# Fitting a minibinder to shikimate kinase

A tryptophan stands out on one helix of our target, shikimate kinase from Sphaerobacteraceae, offering a broad ring to lean against and an NH for hydrogen bonding. Facing it is a 68-residue minibinder. All structures and binding effects here are predictions from modelled interfaces, not measurements.

Target sequence: MRIAVVGVCASGKTTIVRALRQAGYDAYVVAQEHSIIPDLWRRSRPDHVVVLEADLETIRQRRGPAWPEWLYRTQCDRLADARANATVTIDTGALTVDETVRAILAAIESRE

Starting binder: GGSSEEEAEELLELVREGIPDIKEIVKKLKKELSEKEQRKILKEVLEDFPPEYSDKVLNKVINRLLNQ

Predicted structure:
Amino acid sequence: MRIAVVGVCASGKTTIVRALRQAGYDAYVVAQEHSIIPDLWRRSRPDHVVVLEADLETIRQRRGPAWPEWLYRTQCDRLADARANATVTIDTGALTVDETVRAILAAIESRE
Amino acid sequence: GGSSEEEAEELLELVREGIPDIKEIVKKLKKELSEKEQRKILKEVLEDFPPEYSDKVLNKVINRLLNQ
């Protein structure tokens, strides 16, 4: 089972991928937020795509107040296809790592 | 050495294909932010490109992007 994890810069992709791998899943990051190819995430043929979100205020807390809004909006726009096809979309500003992992695994289990 | 230079060329090609507006992004960053912040943002942009590249490779690509 292959789980593609996508999201804007600083949404927590690397942390969640590490936690999913520790739980025994084949999880990996796709750089969808940087791609003009709307469905780049499909090229690795994942069984599930998971979208991690965070609002701009959260991104600025994590990366600094100067993080540009136009960059954030560009990244959000590039995630539109992944969001429309996501097994789950999670706001990582609202959840802990453990809560996020549990929500992902619950969504995957309900889709099997 | 040759392998880090080859990786930098590979990543630069991936960036130019994947972010064809990268020159405009860099131009906006230079207008609005200090060089330190520009490098920090570009590093975040580059770190999610597969495969994972070393900081040495990332810095080479950042230098090329900022100097074009």

That tryptophan, W70, meets I25, K28, L29 and E32 of the binder's helix 2. The binder's helix 3 runs past target K13, H34, R63, W67 and P68, while a binder loop reaches target H34, I36 and R78. Every edit is made to the binder, and each mutant is built on and compared with the best design so far.

## Around target R63 and the adjoining loop

Q: What does E44→V do in helix 3?

A: The mutant ranks higher, and the edit is kept. Glutamate lies against target R63 and W67 and forms a salt bridge with R63. Valine gives up the bridge but keeps both neighbours, suggesting that a compact side chain can serve here without the charge pair.

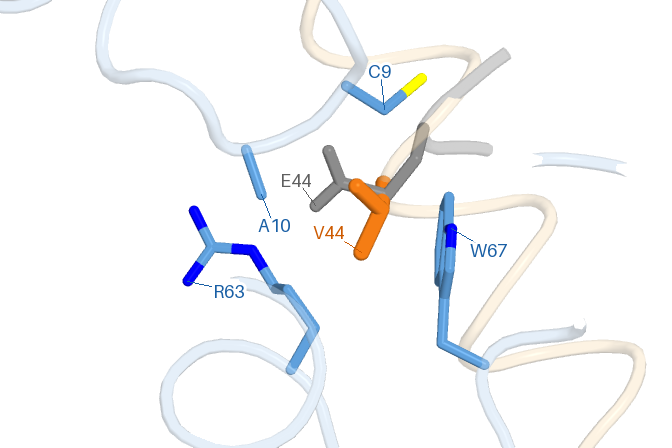
E44→V near target R63 and W67, with the old side chain gray, the new one orange and target residues blue. Throughout, dashed lines are the polar contacts of just the one model drawn; some don't hold up in repeat predictions, and the text doesn't count them.

Q: And V44→D at the same position?

A: Predicted binding is weaker, so valine stays. Its fit against target R63 and W67 gives way to a complex that cannot be placed reliably, leaving no contacts to explain the loss.

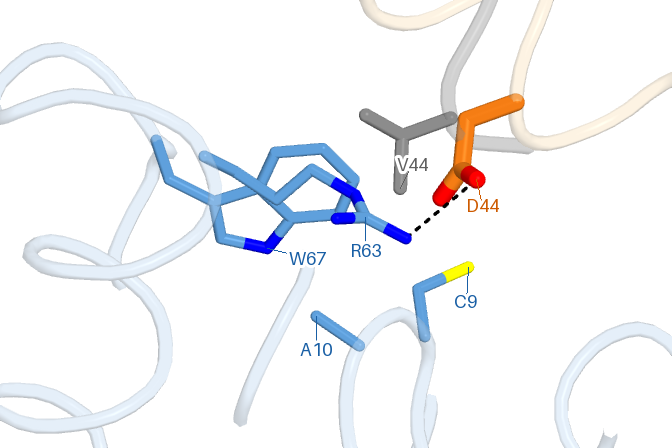
V44→D beside target R63 and W67.

Q: How does L33→K fare, in the loop after helix 2?

A: It ranks far lower and is set aside. Leucine only grazes target A66 and P68, and the lysine mutant's placement is uncertain, so the cause is unclear.

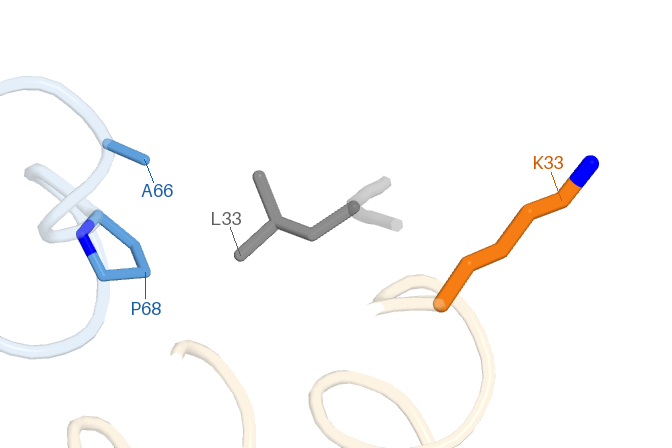
L33→K laid onto the earlier design's pose, near target A66 and P68.

Q: What about a ring in helix 3, K40→F?

A: This mutant is predicted to bind more weakly. Lysine brushes target R63 and G64, whereas phenylalanine rests against R63. The added contact may not repay putting a greasy ring at a polar edge.

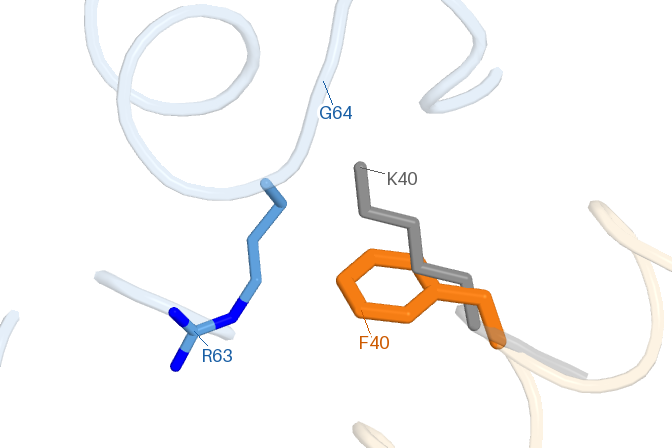
K40→F with target R63 and G64.

## The patches at target K13 and W70

Q: What follows from reversing a charge in helix 3 with D48→R?

A: The design ranks lower. Aspartate forms a salt bridge with target K13, despite sitting near the target's acidic E33. Arginine instead hydrogen-bonds to target H34, and binder E52 loses its bridge to target R18. The pairing with K13 may be worth more than relief from the nearby acid.

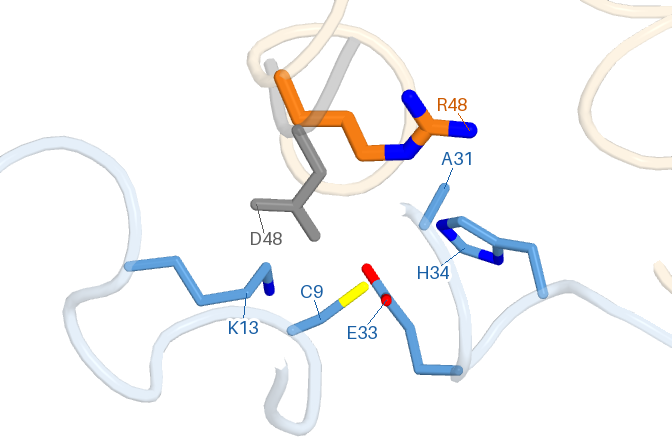
D48→R among target K13, E33 and H34.

Q: Over on helix 2, what does L29→E do?

A: It ranks far lower. Leucine lies against target W70, and with glutamate the model finds no dependable arrangement. A carboxylate is probably a costly substitute for hydrocarbon against that ring.

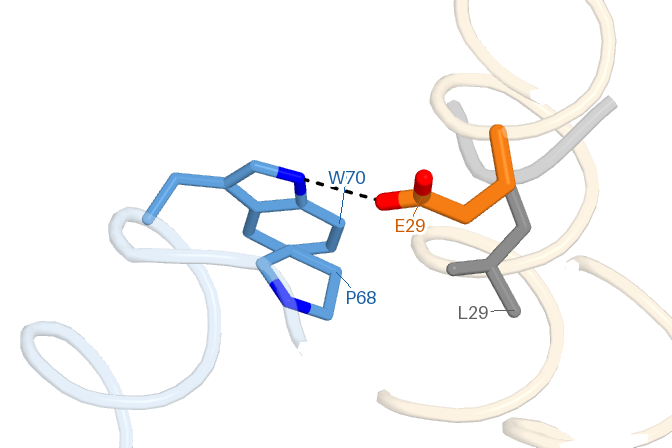
L29→E beside target P68 and W70.

Q: Back on helix 3, how does D48→Y compare?

A: Weaker binding is predicted. Tyrosine leans on target K13 but cannot reproduce aspartate's salt bridge. Together with the arginine result, this suggests that the negative charge matters.

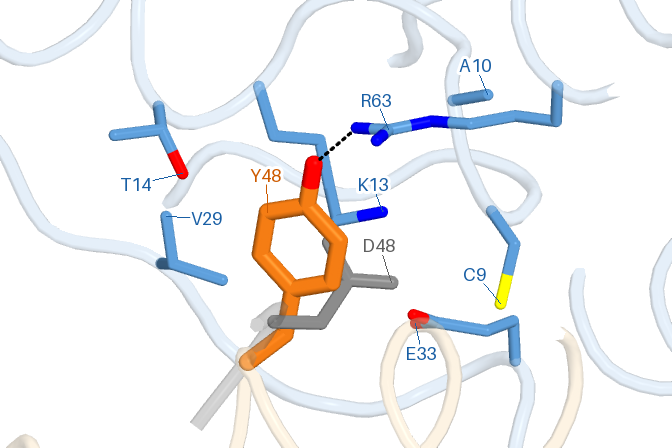
D48→Y near target C9, K13 and E33.

Q: Suppose helix 2 takes K28→E?

A: The mutant ranks lower. Both side chains lie against target W70, so the contacts do not explain the difference. Lysine's longer hydrocarbon stretch and positive charge may better suit an electron-rich ring.

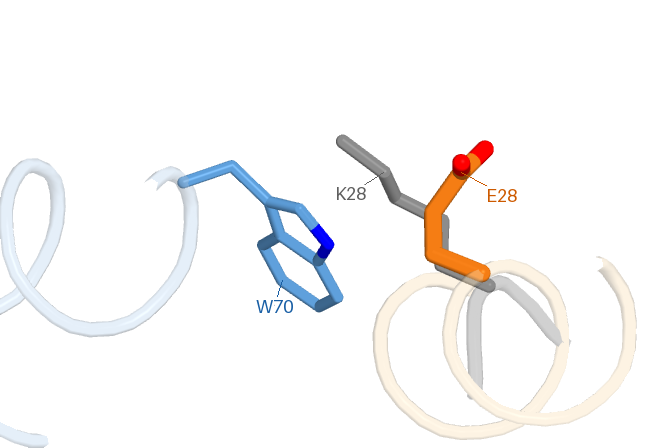
K28→E next to target W70.

Q: What happens with a neutral amide, L29→Q?

A: Predicted binding is far weaker. Leucine's contact with target W70 is again exchanged for an uncertain complex. Since glutamine is uncharged, negative charge alone seems not to be the trouble.

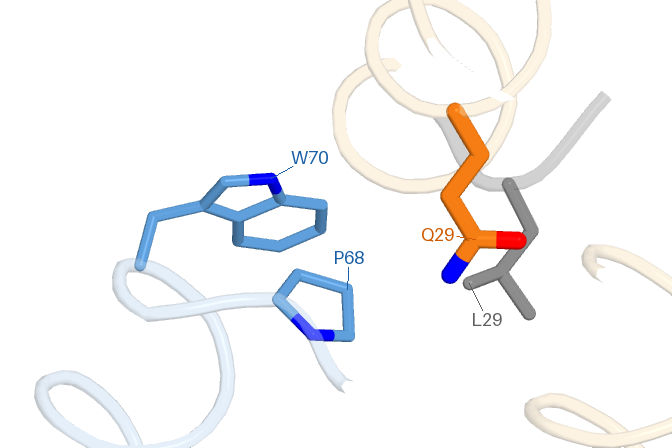
L29→Q with target P68 and W70.

Q: What does another amide, E47→Q, do in helix 3?

A: The ranking is about the same, and glutamate stays. Either residue only skims target T14, so the charge apparently contributes little.

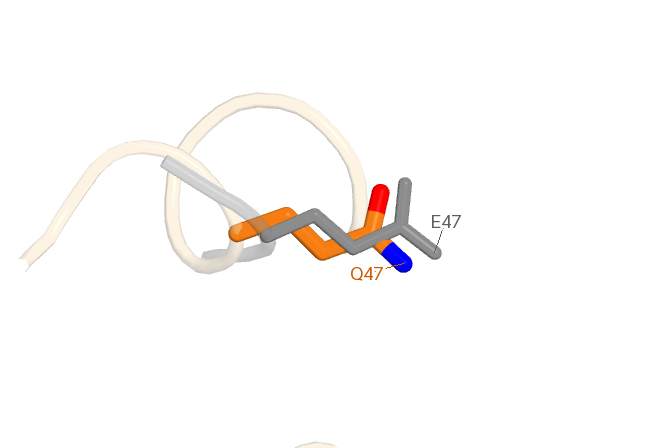
E47→Q, with no target residue close enough to draw.

Q: And a positive charge in helix 2, L29→R?

A: It ranks far lower, with no trustworthy placement to replace leucine's fit against target W70. Acidic, neutral polar and basic replacements all lose heavily, which points to a need for nonpolar packing here.

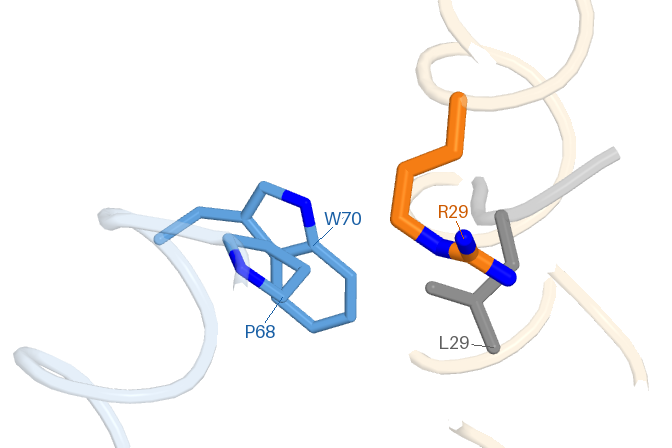
L29→R near target P68 and W70.

## Binder loops and the surface around target H34

Q: What comes of G2→E, near the binder's N terminus?

A: Predicted binding is essentially unchanged, and glycine stays. Neither residue makes lasting contact with the target from this loop.

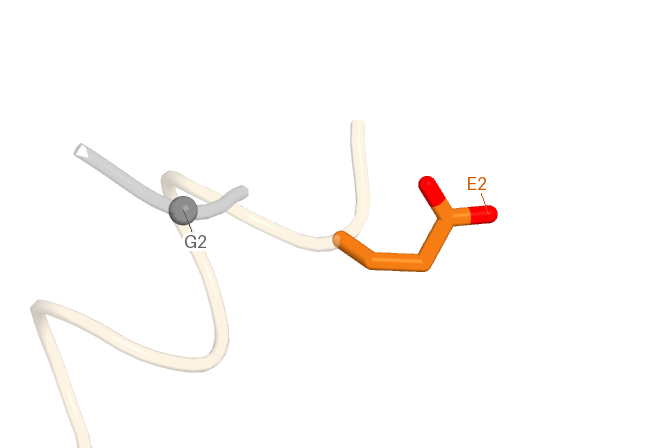
G2→E, with the old binder laid onto the new pose and no target residue in range.

Q: What comes of P50→A, in the loop after helix 3?

A: The mutant is predicted to bind far more tightly and becomes the best design so far. Neither proline nor alanine steadily touches the target, but their neighbours change. Binder D48 gains contact with target C9, and binder F49 with target A31, although binder E52 loses its bridge to target R18. Removing proline's backbone constraint plausibly lets the end of helix 3 settle against the target.

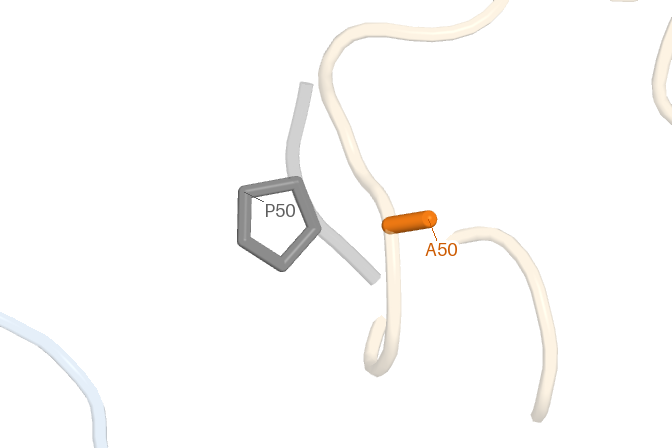
P50→A, with the old binder laid onto the new pose and no target residue near enough to show.

Q: Next door in helix 3, how does F49→M fare?

A: It ranks far lower. Phenylalanine sits against target A31 and H34, while methionine scarcely reaches H34. Both are hydrophobic, so the flat, rigid ring probably supplies a fit that a flexible chain cannot.

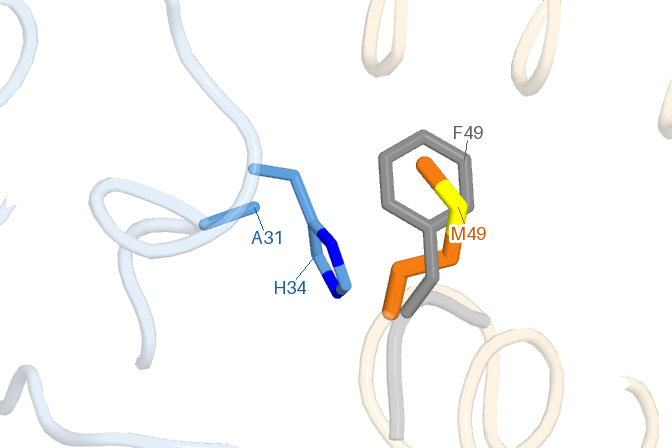
F49→M beside target A31 and H34.

## Along the target from R63 to L71

Q: With A50 in place, what does V44→D do?

A: It ranks about level, and valine is retained. Aspartate keeps valine's contacts with target R63 and W67, and binder K40 gains a hydrogen bond to the R63 backbone. The same edit ranks lower before P50→A, so tolerance here appears to depend on the rest of the binder.

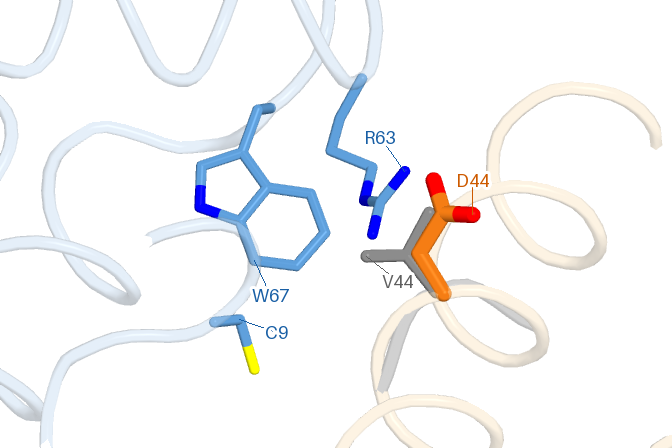
V44→D with target C9, R63 and W67.

Q: What if helix 2 carries E32→Q?

A: Little changes in the ranking, so glutamate remains. Both residues touch target W70 and hydrogen-bond to it. An amide oxygen can accept that bond too, so the charge looks optional.

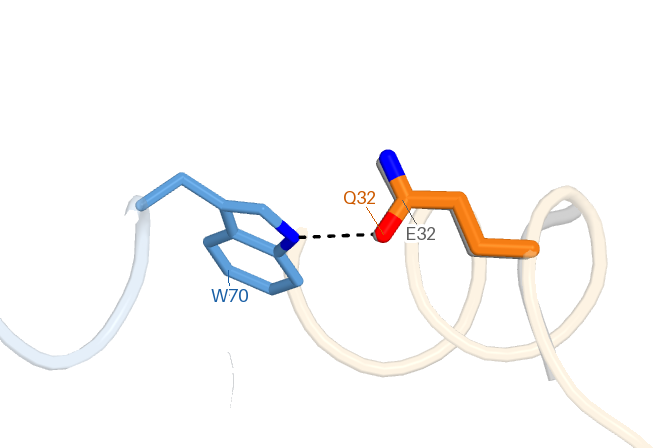
E32→Q beside target W70.

Q: How does helix 3 respond to V45→W?

A: Much weaker binding is predicted. Valine nestles against target W67. Tryptophan trades that for contacts with target H34 and L71, including a hydrogen bond to H34. Its bulk may disturb the seating of the helix, despite the new contacts.

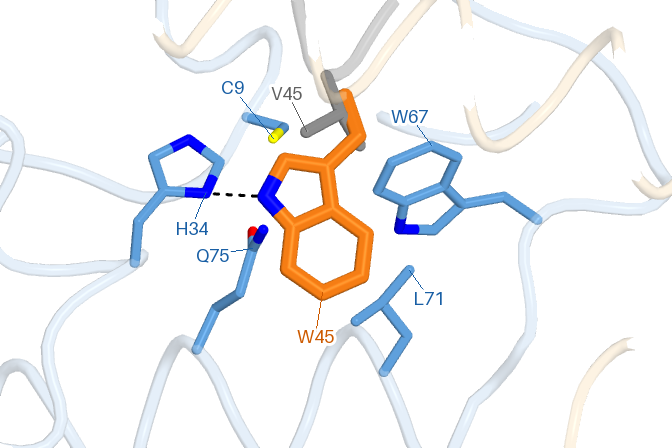
V45→W among target H34, W67 and L71.

Q: With A50 in place, what does the loop edit L33→K do?

A: It ranks higher and is carried forward. Where leucine only brushes target A66, lysine hydrogen-bonds to that residue's backbone, a likely source of the gain. This edit ranks far lower before P50→A, so the bond may depend on how the whole binder sits.

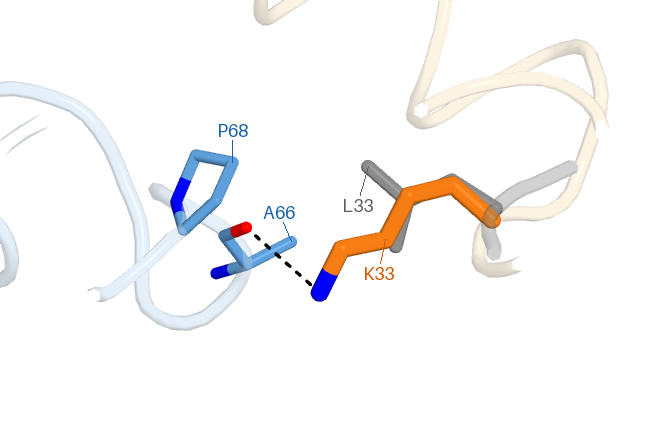
L33→K near target A66 and P68.

Q: What about a shorter side chain in helix 3, K40→S?

A: Predicted binding holds about steady, and lysine stays. Lysine lightly touches target R63 and G64, and serine just grazes R63, so there seems little to lose.

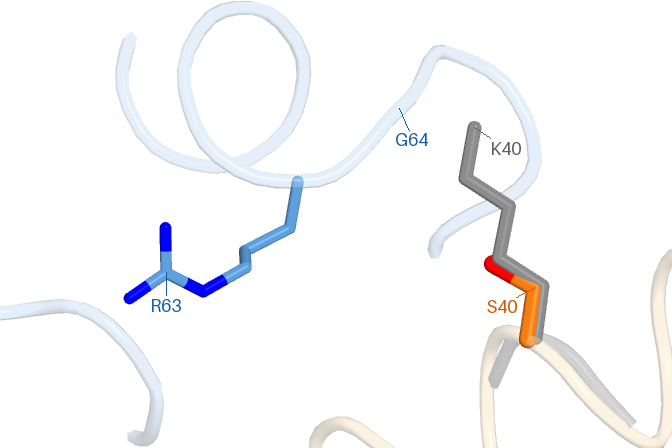
K40→S beside target R63 and G64.

## The whole interface

The best design overall carries L33→K + E44→V + P50→A. It ranks far higher than the start, and its interface is modelled with confidence.

Final binder: GGSSEEEAEELLELVREGIPDIKEIVKKLKKEKSEKEQRKILKVVLEDFAPEYSDKVLNKVINRLLNQ

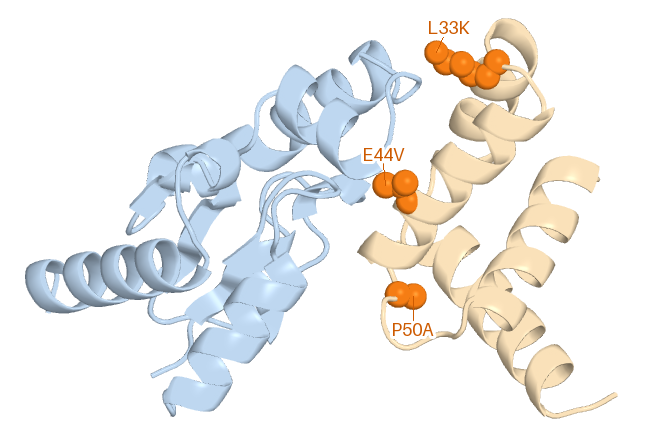
The final complex, with the target pale blue, the binder pale orange and the changed side chains as orange spheres.

At target W70, the predictions favor nonpolar leucine at binder position 29, lysine over glutamate at 28, and either hydrogen-bond acceptor tried at 32. Along helix 3, they favor compact valines at 44 and 45 against target W67, aspartate at 48 opposite target K13, and phenylalanine at 49 against target A31 and H34. Binder I19, P20, I25 and I41 add nonpolar contacts, and D21 pairs with target R78, though no edit tests these.

In the binder's loops, the predictions favor alanine over proline at 50 and, once that is present, lysine at 33 to reach the backbone of target A66. They disfavor polar or charged residues at binder position 29, phenylalanine at 40, tryptophan's bulk at 45, and giving up either the acid at 48 or the ring at 49.